# Fitting a minibinder to a Lactobacillus polyferredoxin

How does a small protein hold a surface that is both greasy and polar? This site on a Lactobacillus polyferredoxin mixes methionines, isoleucines and a phenylalanine with serines, threonines and loop backbone. A partner has to cover the former without stranding hydrogen-bonding groups on the latter.

Target sequence: MIKYNPGSYSATAKGMSGEIKVDLTVDETAIKDMNVDVSGESIMFGKMAGPHLKDEILAKQSPDVDAITGATTTSKAVIEATKEALNQAKK

Starting minibinder, 68 residues: MNLSAFERMLFDMAVEIMRPYLPPDASREEIRDAFLRNPEVIGGMSDDDIAEGASVFVDYWAEKMAQQ

Computed backbone of the complex, before any changes:
């Protein structure tokens, strides 16, 4: 089933100390690559949650993943920006 | 306690950061107060995340010390 217009898409959402940016690369059916910028997030919890959420989203092929205990603001921003970027890609 | 493997790794790191500042037999209030005052662990977290993290950390510390 074709889900996406192939290409690269970006979106941002408000994190703890600024914008969190998500970059996606999709083909017609799948997210092929993803980048999450959490450089402005909390020292330990936020900065570690970003890469973990990326791995979870890629494995699940969906932004519908759980927020991380102690990093809910960062988690919600990553999830929100991912949903928006995927929405841009939808056919 | 229903922490994911990743969350356990995060709280394990918090335990190691906090270990020099707390005796193994610290009271729950002492554990909570130490967590709330440690910027290396809580720096940049929201108030809601700090409160949630503190509650979890108190239980997590007690669990880890009982295993020593």
């Amino acid at each position: 089933m074709i889900k996406y217009n192939p290409g690269s898409y970006s979106a941002t959402a408000k994190g703890m100390s600024g914008e969190i940016k998500v970059d996606l690369t999709v083909d017609e059916t799948a997210i092929k690559d993803m980048n999450v910028d959490v450089s402005g997030e909390s020292i330990m919890f936020g900065k570690m949650a970003g890469p973990h959420l990326k791995d979870e989203i890629l494995a699940k092929q969906s932004p519908d993943v759980d927020a991380i205990t102690g990093a809910t603001t960062t988690s919600k921003a990553v999830i929100e920006a991912t949903k928006e970027a995927l929405n841009q890609a939808k056919k | 306690m229903n922490l994911s493997a990743f969350e356990r790794m995060l709280f394990d790191m918090a335990v190691e950061i906090m270990r020099p500042y707390l005796p193994p037999d610290a009271s729950r209030e002492e554990i909570r107060d130490a967590f709330l005052r440690n910027p290396e662990v809580i720096g940049g977290m929201s108030d809601d995340d700090i409160a949630e993290g503190a509650s979890v950390f108190v239980d997590y510390w007690a669990e880890k010390m009982a295993q020593q």

All structures and outcomes here come from computation, and none is measured. Each step makes substitutions in the baseline, the best design so far.

## Step 1

Is D49→A/E52→F a stronger or weaker candidate? Far weaker, the prediction says. Binder D49 lies against target G70, A71 and T72, hydrogen-bonding to T72's side chain and backbone, while E52 rests on target T69. Removing both carboxylates plausibly leaves this polar patch without partners, and no reliable pose emerges.

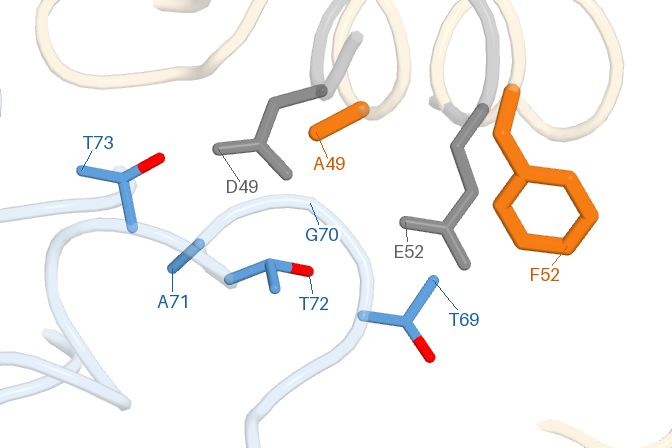
D49→A/E52→F beside target T69 through T73, with old side chains gray, new ones orange and target residues blue. Each close-up shows one of several predicted models, with close polar atoms joined by dashes; the text counts only contacts that most of the models share.

## Step 2

How should F11→L/M13→A/E52→L rank against the baseline? Far below it in predicted binding. On the binder's first helix, F11 covers target F45 and T69, and M13 meets target M44 and M48. Smaller side chains probably cover less, but the variant cannot be placed with confidence, and E52 changes too.

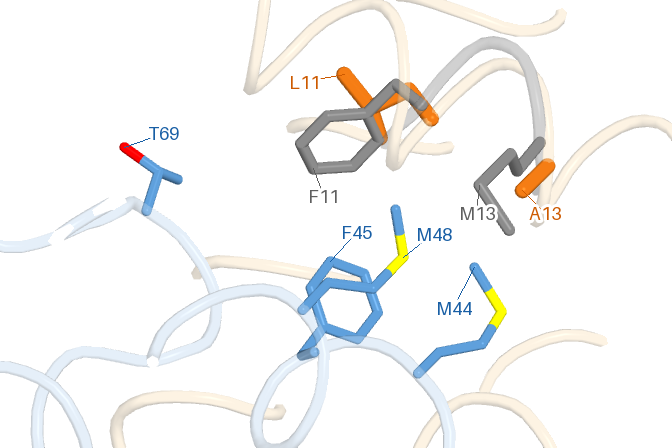
M13→A and F11→L with target M44, F45, M48 and T69.

## Step 3

Is F6→L/S46→N/E52→Y a better binder? No, it is predicted to be much poorer. Binder F6 spans target M48, A49, H52 and I68, a broad surface that leucine may underfill, and S46 touches target M16. The new pose is uncertain, so no single cause stands out.

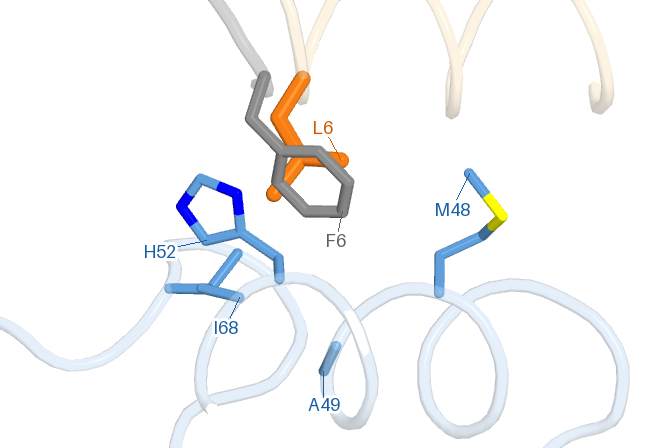
F6→L among target M48, A49, H52 and I68.

## Step 4

Would M1→S/L10→M/G53→A improve the binder? Probably, yes: predicted binding rises, and this becomes the baseline. Binder M10 keeps leucine's contacts with target F45 and M48 and adds I68, perhaps through its longer, flexible chain. A53 reaches target F45, where glycine had no steady contact, and alanine generally favors a helix. Position 1 stays clear of the target.

Elsewhere, binder V41 gains target F45, E52 bonds to target G70's backbone, and D49 trades a side-chain bond to T72 for one to T73, while S46 leaves M16. The substitutions share the credit.

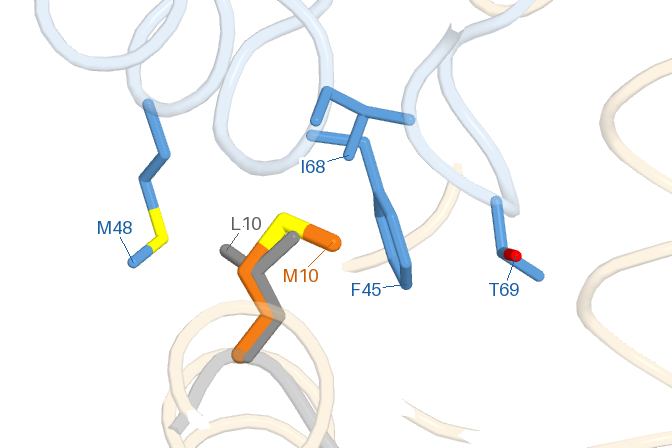
L10→M with target F45, M48, I68 and T69.

## Step 5

What does F6→W/F11→M/E52→L do to binding? It is predicted to impair it severely, leaving no dependable pose. Tryptophan may crowd binder F6's seat, methionine removes the ring lying against target F45, and leucine cannot make E52's hydrogen bonds to target G70 and T72.

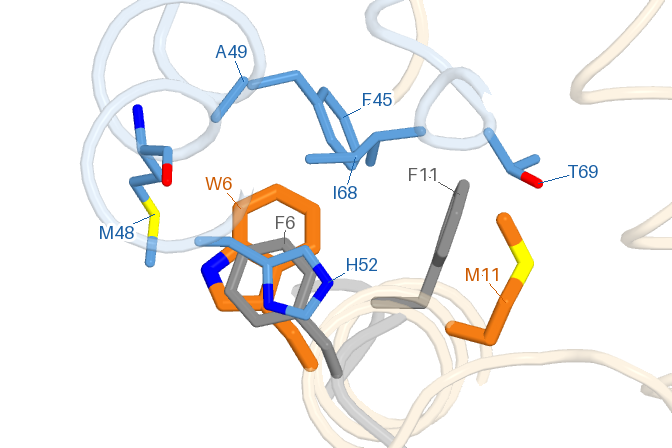
F6→W and F11→M with target F45, M48, A49, H52, I68 and T69.

## Step 6

Would L3→E/V41→F/D49→Y lose grip on the target? Yes, its modelled grip loosens greatly, and its placement is unresolved. Binder L3 only grazes target T69, and V41 rests on F45. The likeliest loss is D49, since bulky tyrosine is a poor substitute for a compact carboxylate accepting bonds from target T72 and T73.

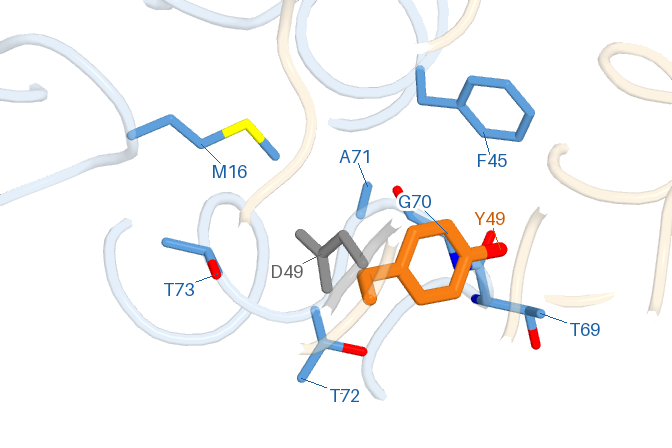
D49→Y, overlaid on the earlier design's pose, with target M16, F45 and T69 through T73.

## Step 7

Is M10→I/M45→L/D49→V stronger or weaker? Much weaker, by prediction, with no trustworthy pose. Valine is near aspartate's size but has no hydrogen-bonding side chain. Branched residues also replace binder M10 and M45, the latter lying across target S42, F45 and G70, so shape may matter alongside polarity.

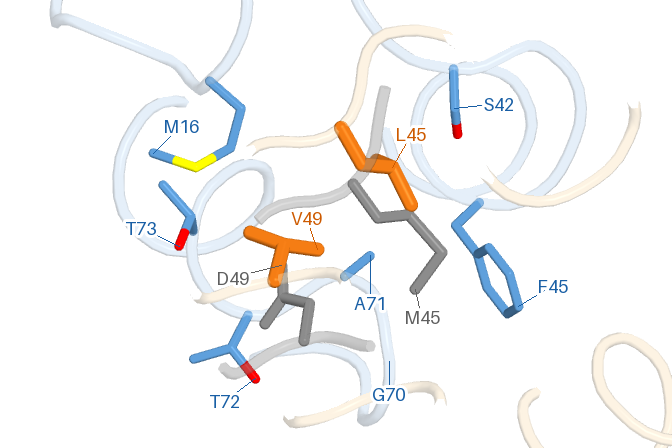
D49→V and M45→L with target M16, S42, F45 and G70 through T73.

## Step 8

Where does G43→E/G44→A/E52→K rank? Below the baseline in predicted binding, with an unsettled pose. Binder G43 makes a backbone-to-backbone hydrogen bond with target I43, and G44 skims target M16 and S42. Side chains could reshape this loop, while lysine reverses the charge facing target T69, G70 and T72.

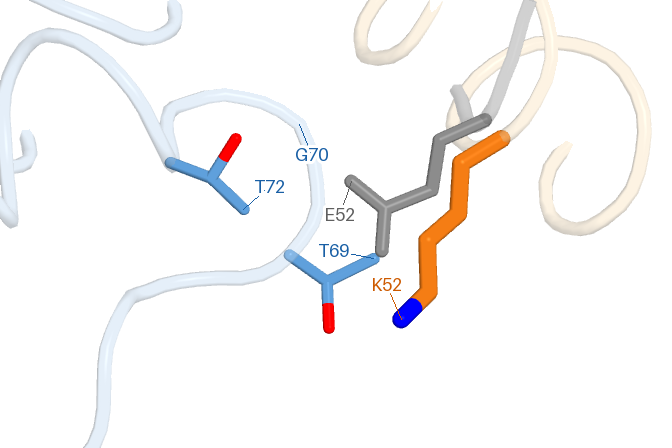
E52→K beside target T69, G70 and T72.

## Step 9

Does F6→I/M10→L/M45→S make a better binder? No, a far poorer one is predicted, without a convincing pose. Leucine at binder position 10 already works in the starting design, so suspicion falls more on losing F6's ring and shortening M45, both of which cover hydrophobic target surface.

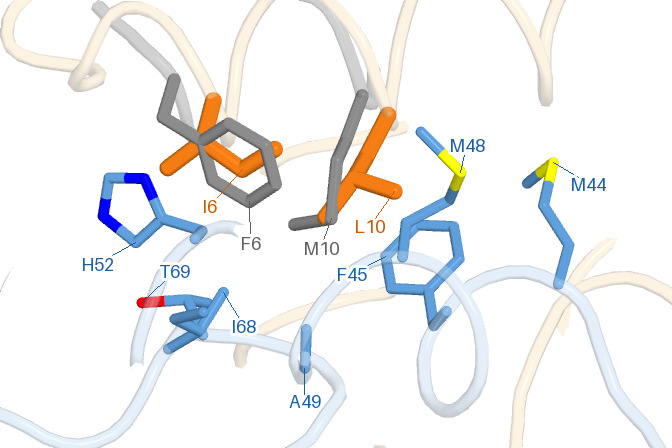
M10→L and F6→I with target M44, F45, M48, A49, H52, I68 and T69.

## Step 10

Would G43→A/M45→T/V56→F help? Probably not; predicted binding looks worse. Binder A43 loses the backbone bond to target I43, and T45 merely brushes M16, giving up S42, F45 and G70. Binder F56 does settle on target T69, A14 on F45 and I17 on M44, but F6, V41 and D49 shed contacts. The gains apparently cannot repay the losses.

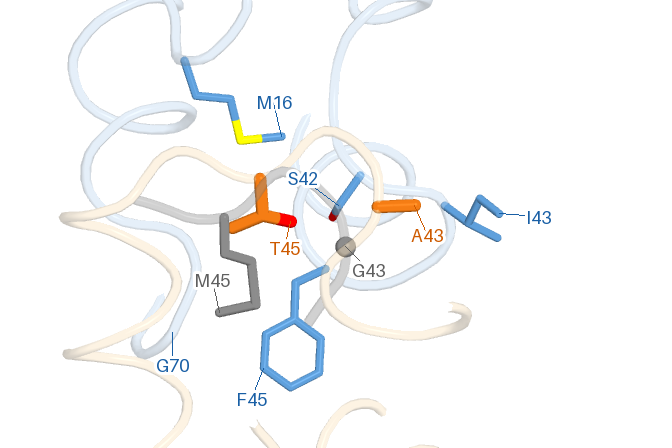
M45→T and G43→A with target M16, S42, I43, F45 and G70.

## Step 11

What is the effect of L3→I/F6→Y? It impairs predicted binding and leaves the pose in doubt. Binder L3 is marginal to the interface, so the likelier cause is tyrosine's hydroxyl, which may find no room or partner among target M48, A49, H52 and I68.

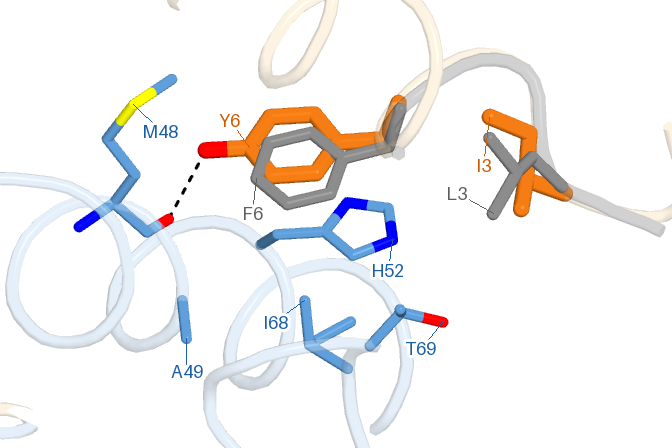
F6→Y and L3→I with target M48, A49, H52, I68 and T69.

## Step 12

Would A14→L/E40→F/G44→N loosen the grip? No, the modelled grip tightens, and all three substitutions are carried forward. Where glycine only skimmed the surface, binder N44 hydrogen-bonds to target S17 and the G40 backbone and rests on S42. Its amide seems suited to these polar loops, though it is not tested alone.

Binder L14 exchanges packing on target M44 for a light touch on F45, and F40, like the glutamate before it, only grazes I43 and M44. Binder I17 gains target M44, S46 regains M16, and D49 recovers its T72 bond. Binder F6 loses A49, V41 loses F45, and G43 loses its backbone bond, which therefore looks dispensable.

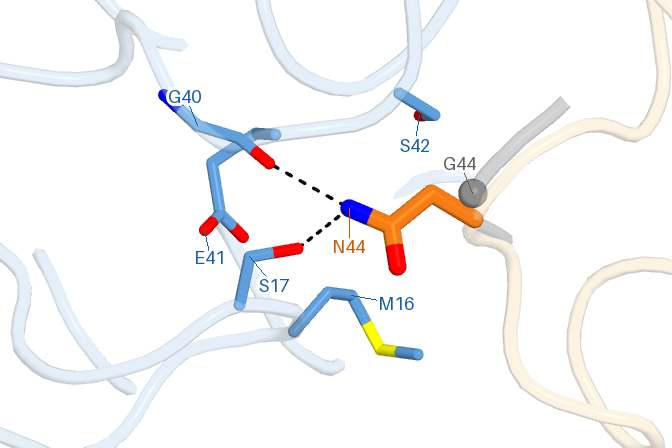
G44→N with target M16, S17, G40, E41 and S42.

## Step 13

Is F11→W/F40→L/A53→Q a stronger candidate or a weaker one? Far weaker, the calculation suggests, and no clear pose appears. Binder F11 and A53 both touch target F45, so enlarging them together may crowd that ring. The cost of shrinking the lightly engaged F40 is unknown.

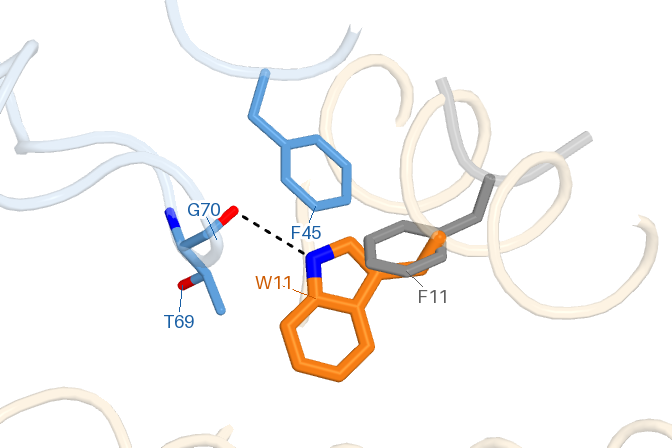
F11→W with target F45, T69 and G70.

## Step 14

How does N44→G/M45→Q rank? Far below the baseline in predicted binding. Glycine forfeits the bonds to target S17 and G40, and binder Q45 only brushes target F45 and G70, where methionine sat closely. Binder F35 and V41 pick up target F45, apparently without compensating.

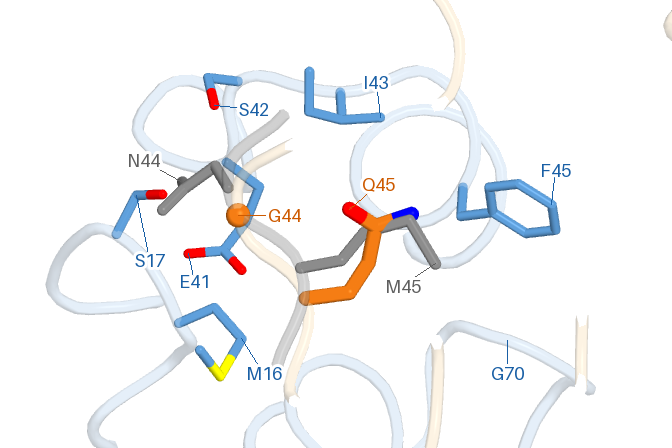
M45→Q and N44→G with target M16, S17, E41, S42, I43, F45 and G70.

## Step 15

Is M10→L/M13→Q/N44→G the better binder? No, it is expected to be much poorer. Binder L10 swaps target I68 for M44, polar Q13 slackens its contact with M48, and N44's bonds vanish again. Binder D49 also loses its bond to target T73's backbone. Both packing and hydrogen bonding seem to suffer.

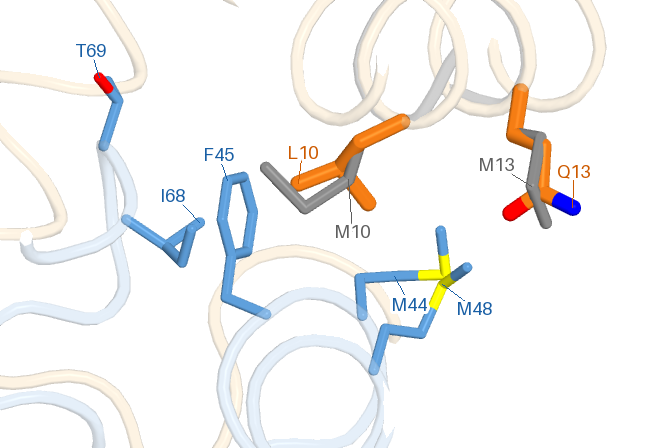
M10→L and M13→Q with target M44, F45, M48, I68 and T69.

## Step 16

Would M10→Y/M13→I be an improvement? Probably not; predicted binding falls sharply, and the pose is indeterminate. Both binder methionines meet target M48, and M10 also fits against F45 and I68. A rigid ring and a branched chain may follow that contour less well.

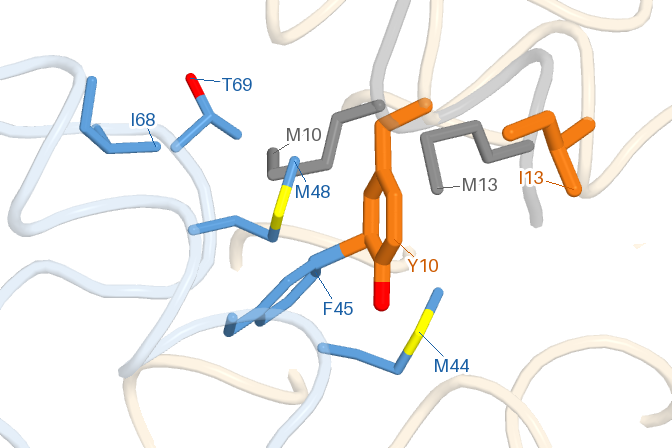
M10→Y and M13→I with target M44, F45, M48, I68 and T69.

## Step 17

What does M10→V/M45→F do? It greatly impairs predicted binding, with no credible placement. Valine may fall short of target F45, M48 and I68, while a ring may be too bulky for binder M45's place by target F45 and G70. Hydrophobicity alone seems insufficient.

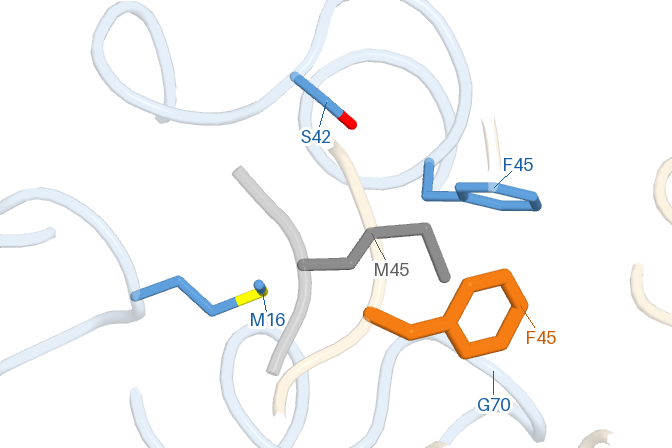
Binder M45→F with target M16, S42, F45 and G70.

## Step 18

Would I17→K/I42→T/M45→Q lose grip? Yes, substantially, in the prediction. Binder K17 gives up isoleucine's contact with target M44, S46 leaves M16, and position 42 has no steady contact either way. Yet Q45 keeps target F45 and hydrogen-bonds to S42 and the G70 backbone. New bonds may not offset lost hydrophobic cover.

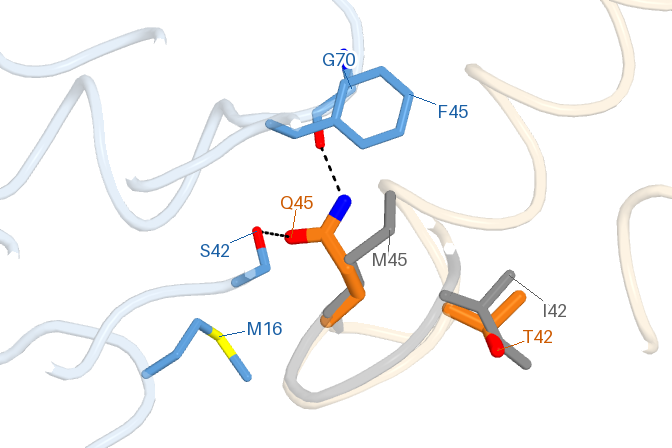
M45→Q and I42→T with target M16, S42, F45 and G70.

## Step 19

Is I42→T/G43→K stronger or weaker? Stronger, the prediction indicates, and both substitutions are kept. Binder T42 still makes no steady contact, and K43, like glycine, only grazes target S42. Elsewhere, binder F6 regains target A49 and F35 gains F45, while N44 loses its S17 bond. The substituted residues' contacts do not explain the gain; a shift in the loop is possible.

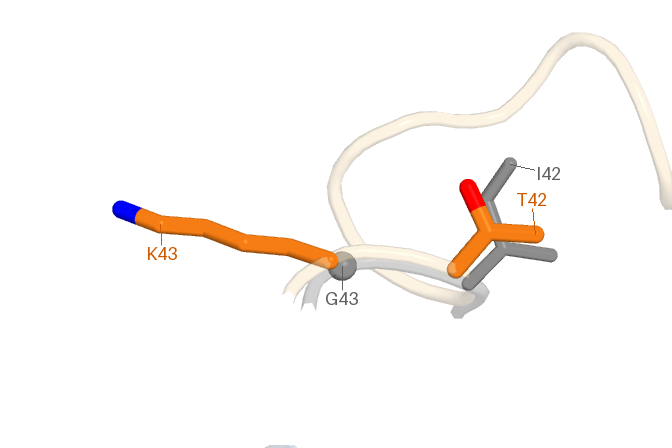
G43→K and I42→T, with no target residue near enough to draw.

## What this target wants

The best design combines steps 4, 12 and 19. It is predicted to bind far better than the start, with a confidently modelled interface.

Final sequence: SNLSAFERMMFDMLVEIMRPYLPPDASREEIRDAFLRNPFVTKNMSDDDIAEAASVFVDYWAEKMAQQ

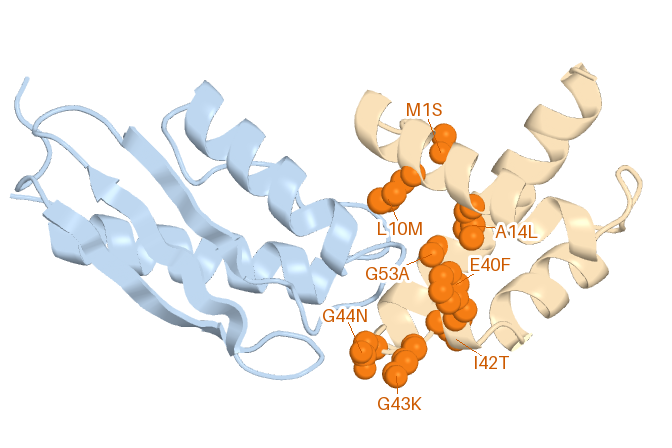
The final complex, target pale blue and binder pale orange, with side chains that differ from the start as orange spheres.

The predictions favor close hydrophobic cover over target M44, F45, M48 and I68. On the binder, that means phenylalanine at 6 and 11, flexible methionine at 10, 13 and 45, isoleucine at 17 and a small alanine at 53, supported by F35 and F40.

For the polar surface, they favor carboxylates on the binder: D49 bonding to target T72 and T73, E52 beside T69, and E7, never varied, bonding to T69. An amide at binder position 44 suits target G40 and S42.

Because substitutions always come in groups, individual preferences remain inferences. Still, the predictions argue against removing the carboxylates at 49 and 52, resizing the rings at 6 and 11, or replacing the interface methionines with short, branched, aromatic or polar side chains.